A tyrosine on a helix, in a site ringed by arginines and glutamates, is the landmark of this target, the putative iron response regulator IRR, a FUR family transcriptional regulator from Actinomycetota. Every structure and binding effect here is computed, and none is measured.

The target sequence is: MSGMDAPTVTGSADEQLVARLRGAGLRVTPQRLALHRLLAGTPRHVTAEALLREAAGDLPGLALPTVYSTLELFAELGLVRRVAAPGAARYDTNPSPHDHFTCTGCGALIDLDTSAGRAAATRAAEGAGHAVDAATVVVSGRCANCLASAN

The starting minibinder, our first working design, is: LNIRIFFARRRIYVFVRRDGVLRPFRFPADVDGDDDQPEEVQSPIRVRQRGRDYRVRFRFRGREYEVRFRL

That tyrosine is Tyr68. The binder's strands cover it and the target's Pro65, while an acidic binder loop meets the target's Arg27 and Arg32. All mutations below are in the binder.

What happens if we change phenylalanine 6 to isoleucine and arginine 26 to aspartate? The pair is predicted to be damaging and is dropped. Phe6, on the first strand, rests on target Pro65, and Arg26, on the third, pairs with target Glu72. The mutant cannot be placed reliably, and neither mutation can be blamed alone.

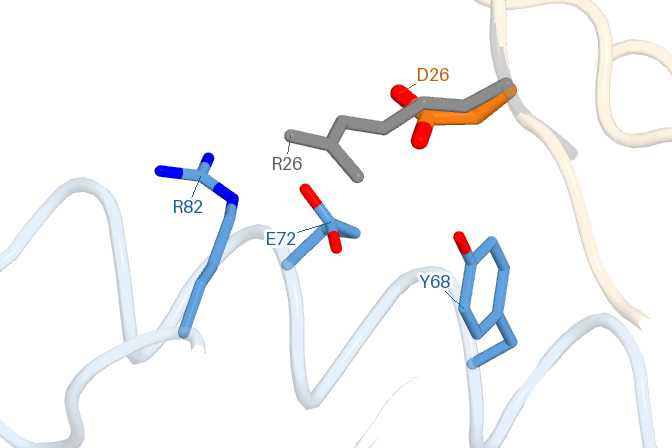
Arginine 26 (gray) to aspartate (orange), overlaid on the earlier pose, with target Tyr68, Glu72 and Arg82 in blue. Each close-up shows one of several predicted models, with close polar atoms joined by dashes; only those that persist from model to model count as bonds in the text.

What about tyrosine 13 to isoleucine, on the second strand? This is computed to be strongly favorable and enters the working design. Isoleucine keeps the contact with target Tyr68 and adds Ser69, which the binder's Asp35 now also reaches. A compact hydrophobic side chain probably seats better against this helix.

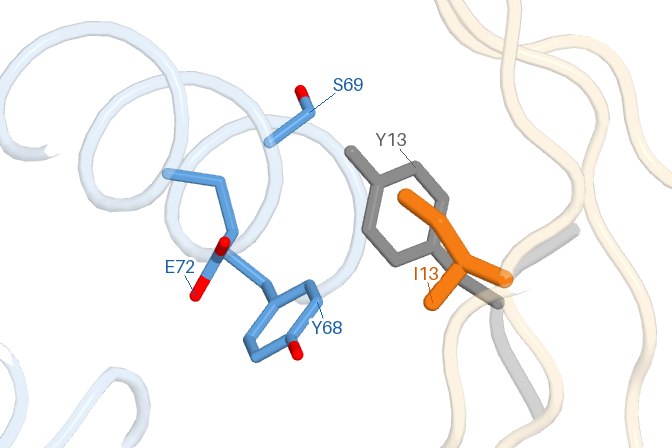
Tyrosine 13 to isoleucine, with target Tyr68, Ser69 and Glu72.

How does arginine 11 to alanine fare, on the same strand? It is predicted to be tolerated, with no real change, so arginine stays. Its salt bridge to target Glu76 disappears, suggesting that this particular pairing is dispensable.

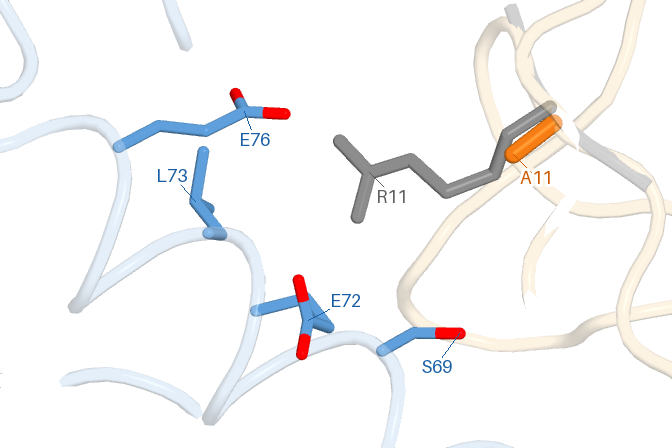
Arginine 11 to alanine, with target Glu72, Leu73 and Glu76.

And phenylalanine 15 to tyrosine, farther along that strand? The mutation is predicted to be severely damaging and is discarded. Phe15 lies against target Pro65 and Tyr68, whereas the mutant finds no convincing placement. The added hydroxyl may lack room or a hydrogen-bonding partner.

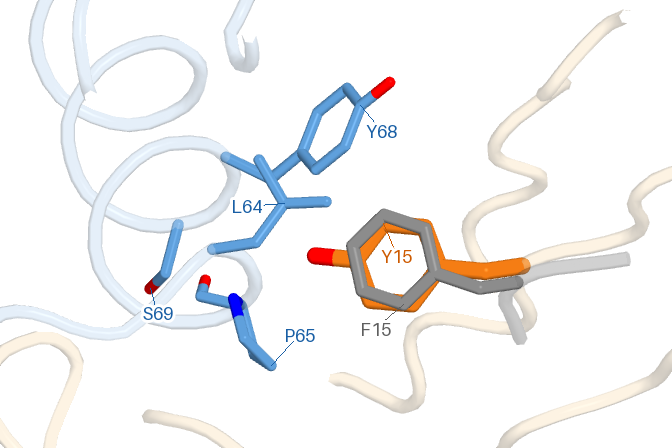
Phenylalanine 15 to tyrosine, with target Leu64, Pro65 and Tyr68.

What does arginine 9 to methionine do, in a binder loop? It is computed to be unfavorable, so Arg9 remains. Methionine touches target Ser69 instead of Leu26 and Glu76, and the binder's Arg11 loses its Glu76 salt bridge too. Leaving that glutamate without either positive partner may be the cost.

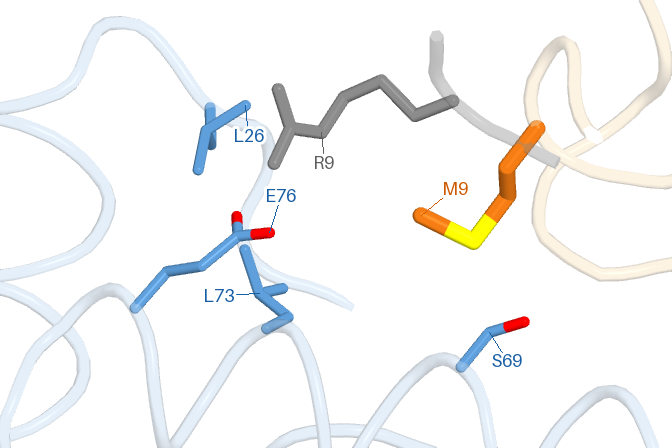
Arginine 9 to methionine, with target Leu26, Ser69 and Glu76.

What follows from proline 24 to alanine, on the third strand? This round is predicted to be advantageous, and alanine is carried forward. It still touches target Tyr68 but gives up Ala89, so the contacts do not explain the gain.

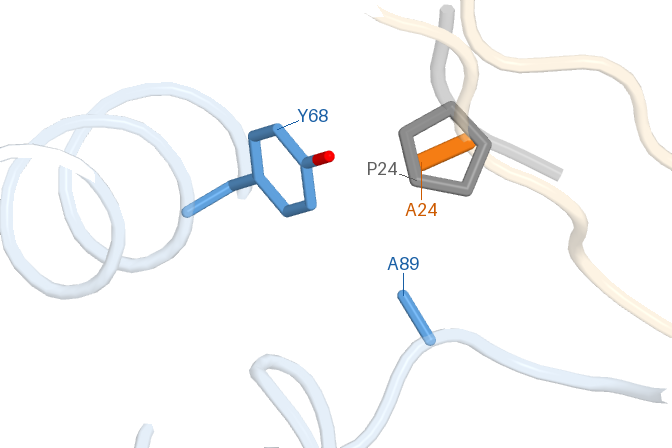
Proline 24 to alanine, with target Tyr68 and Ala89.

How about arginine 26 to phenylalanine? Computed to be favorable, it joins the working design. Arginine pairs with target Glu72 but sits close to the equally positive Arg82. Phenylalanine lies against both and adds target Tyr68. Relieved repulsion and broader packing plausibly outweigh the lost salt bridges, here and between binder Arg17 and target Glu49.

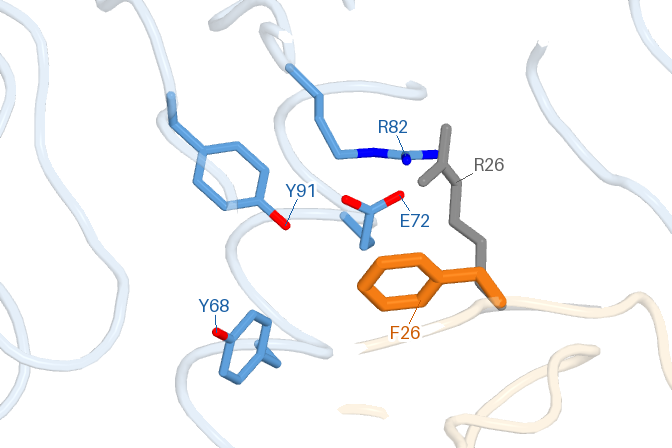
Arginine 26 to phenylalanine, the old binder overlaid on the new pose, with target Tyr68, Glu72 and Arg82.

What if we combine aspartate 35 to threonine with arginine 68 to isoleucine? Together they are predicted to be tolerated but bring no gain, and neither is kept. Loop residue 35 leaves target Ser69 and only grazes Arg27 and Arg32. The binder's residue 68, on the sixth strand, makes no lasting target contact in either form.

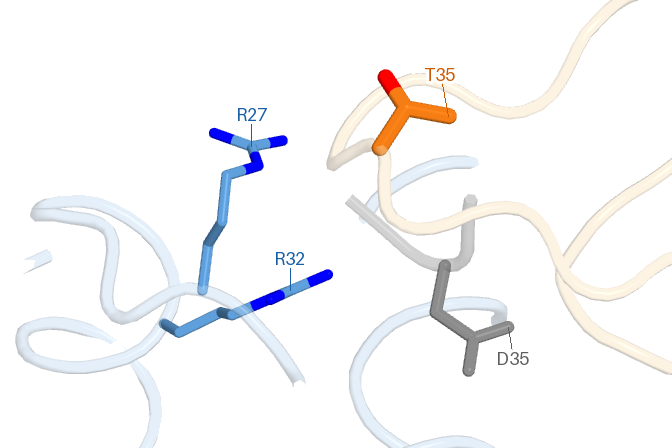
Aspartate 35 to threonine, the old binder overlaid on the new pose, with target Arg27 and Arg32.

Where does alanine 24 to tryptophan take us? It is computed to be strongly unfavorable and is set aside. Tryptophan adds a hydrogen bond to target Tyr68 and reaches Ala89, while binder Arg9 leaves target Leu26. These contacts hardly explain the penalty, though the bulky ring may strain the fit.

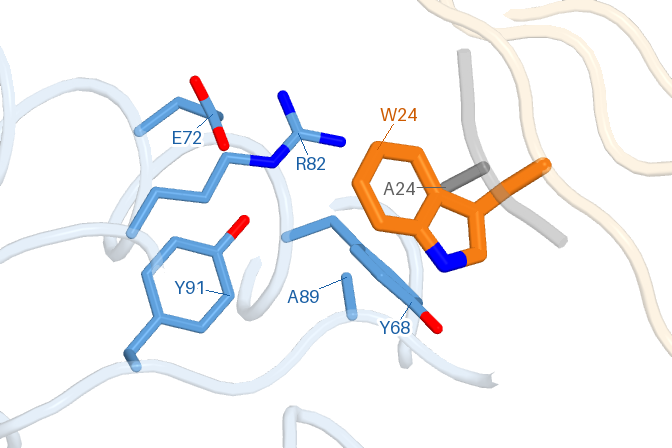
Alanine 24 to tryptophan, with target Tyr68, Ala89 and Tyr91.

What of arginine 11 to glutamine together with alanine 24 to proline? The combination is predicted to be advantageous, and the working design takes both. Gln11 trades a salt bridge with target Glu76 for a hydrogen bond to Glu72, while Pro24 touches target Tyr68 as alanine does. Proline's earlier loss to alanine hints that glutamine helps, but this round isolates neither.

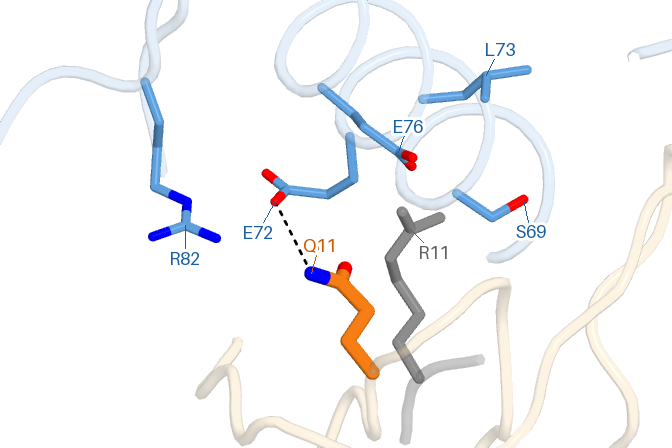
Arginine 11 to glutamine, with target Glu72, Glu76 and Arg82.

How do arginine 9 to asparagine and proline 24 to methionine fare together? They are predicted to be severely damaging and are dropped. Arg9 engages target Leu26 and Glu76, and Pro24 meets target Tyr68, but the mutant has no dependable pose to compare. Either mutation could be responsible.

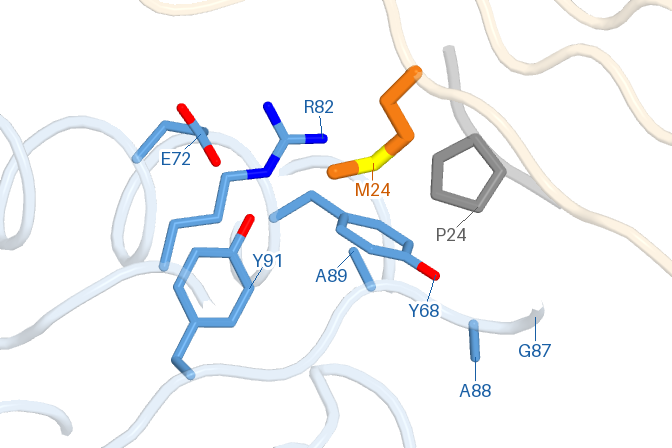
Proline 24 to methionine, with target Tyr68, Ala89 and Tyr91.

And leucine 22 to arginine with proline 24 to lysine, both on the third strand? This pair is computed to be strongly unfavorable and goes no further. Residue 22 loses its faint touch on target Glu49 and Leu64. Lys24 still meets target Tyr68, but binder Ile13 no longer does. Added positive charge may disturb the packing, though the two effects cannot be separated.

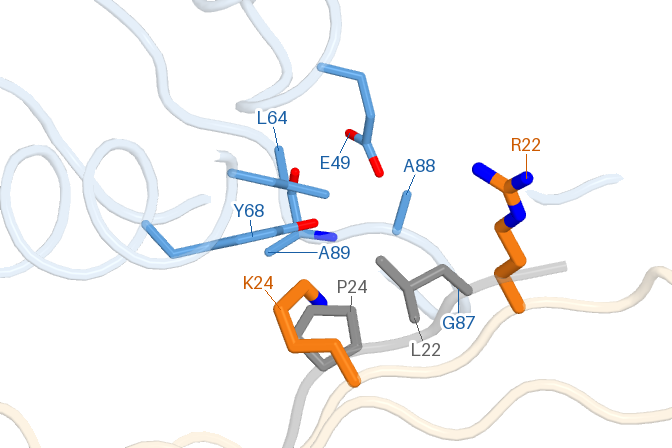
Leucine 22 to arginine and proline 24 to lysine, with target Glu49, Leu64 and Tyr68.

What happens with aspartate 36 to glutamine, in the acidic loop? It is predicted to be damaging, so aspartate stays. Glutamine preserves the hydrogen bond to target Thr29 but loses the Gln31 contacts and the Arg32 salt bridge. A short, negative side chain seems to suit this basic patch.

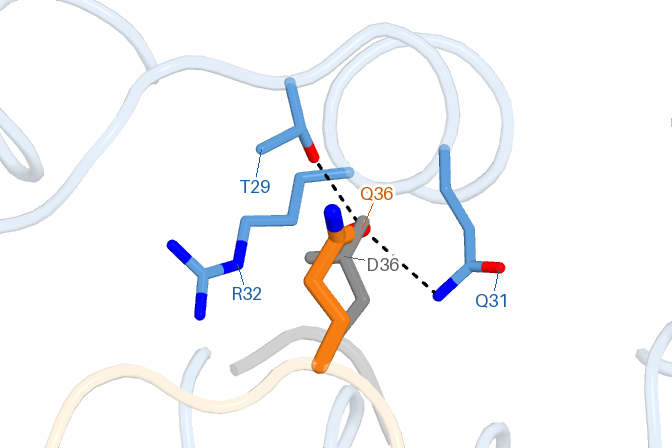
Aspartate 36 to glutamine, with target Thr29, Gln31 and Arg32.

What does phenylalanine 15 to tryptophan bring? The result is computed to be highly unfavorable, and Phe15 remains. Tryptophan adds target Leu64 to Pro65 and Tyr68, but binder Ile13 loses target Ser69, and a backbone hydrogen bond of binder Asp36 switches partners. As with tyrosine, a side chain larger than phenylalanine appears to fit poorly.

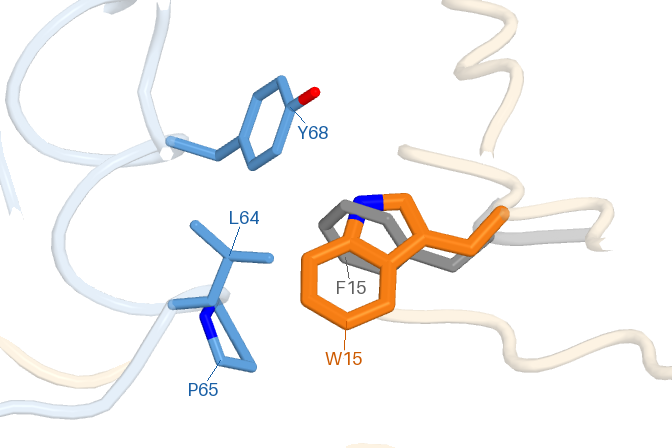
Phenylalanine 15 to tryptophan, with target Leu64, Pro65 and Tyr68.

How does the design respond to phenylalanine 26 to serine? Serine is predicted to be severely damaging and is rejected. The ring spans target Tyr68, Glu72, Arg82 and Ala89, whereas serine merely brushes Tyr68. Since both are neutral, the packing itself probably matters, beyond avoiding repulsion.

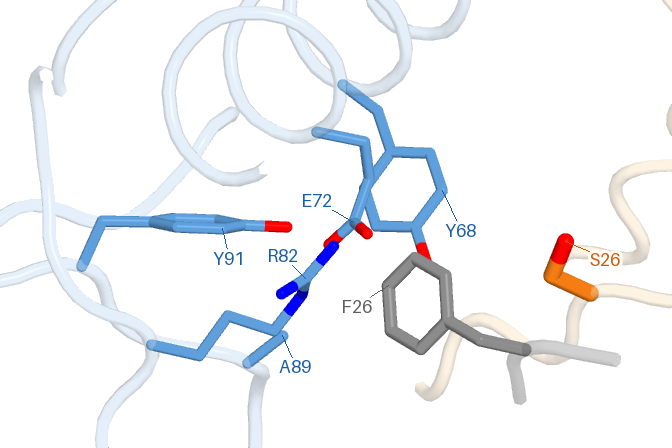
Phenylalanine 26 to serine, with target Tyr68, Glu72, Arg82 and Ala89.

What about isoleucine 13 to glutamine? It is computed to be strongly unfavorable, and isoleucine is retained. Glutamine leaves target Tyr68 and Ser69 to hydrogen-bond with the backbone of Pro65, apparently a poor substitute for hydrophobic packing.

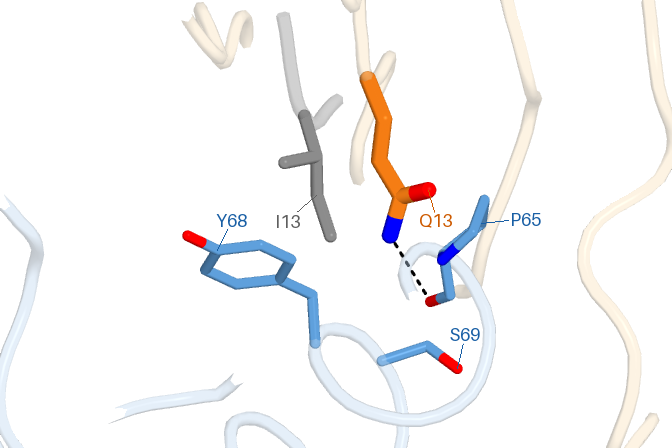
Isoleucine 13 to glutamine, with target Pro65, Tyr68 and Ser69.

What comes of arginine 23 to asparagine with phenylalanine 26 to methionine? This round is predicted to be very damaging, and neither mutation is kept. Residue 23 loses a glancing contact with target Gly87, while Met26 holds target Tyr68 and Glu72 but misses Arg82 and Ala89. Losing the ring is a plausible cause, though it is not isolated here.

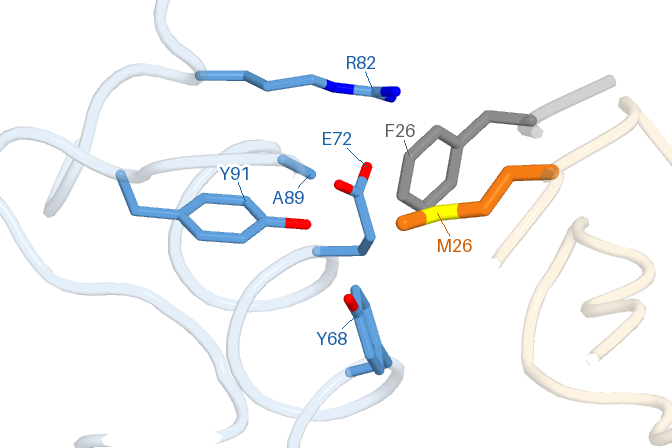
Phenylalanine 26 to methionine, with target Tyr68, Glu72, Arg82 and Ala89.

The best design overall carries tyrosine 13 to isoleucine, arginine 26 to phenylalanine and arginine 11 to glutamine, with proline restored at 24. Together these are computed to be strongly favorable relative to the start, and the interface is predicted with confidence.

Its sequence is: LNIRIFFARRQIIVFVRRDGVLRPFFFPADVDGDDDQPEEVQSPIRVRQRGRDYRVRFRFRGREYEVRFRL

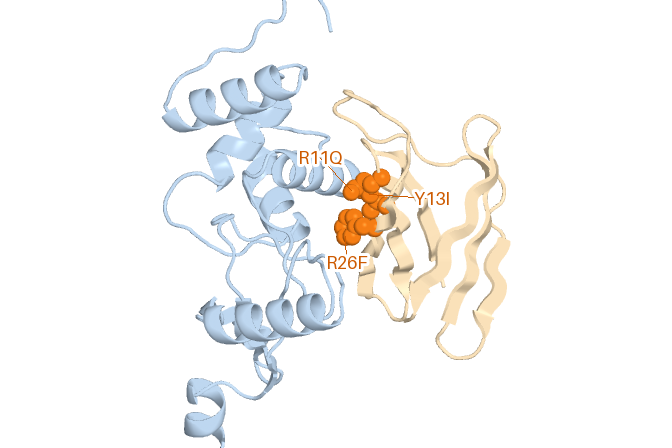
The final complex, with the target pale blue, the binder pale orange and the side chains that differ from the start as orange spheres.

So what does this target want from a binder? The predictions favor a closely fitted hydrophobic face around its Tyr68 and Pro65, built from the binder's compact Ile13, phenylalanines at 15 and 26, and a small proline or alanine at 24. Around that face they favor complementary polar groups: binder Arg9 for target Glu76, binder Asp36 with Asp34 for the target's Arg27 and Arg32 patch, and possibly binder Gln11 for target Glu72. In the binder, they disfavor enlarging residue 15, putting bulk at 24, placing polar side chains at 13 or 26, and neutralizing 9 or 36. Added contacts do not by themselves improve predicted binding, as both tryptophan mutations show.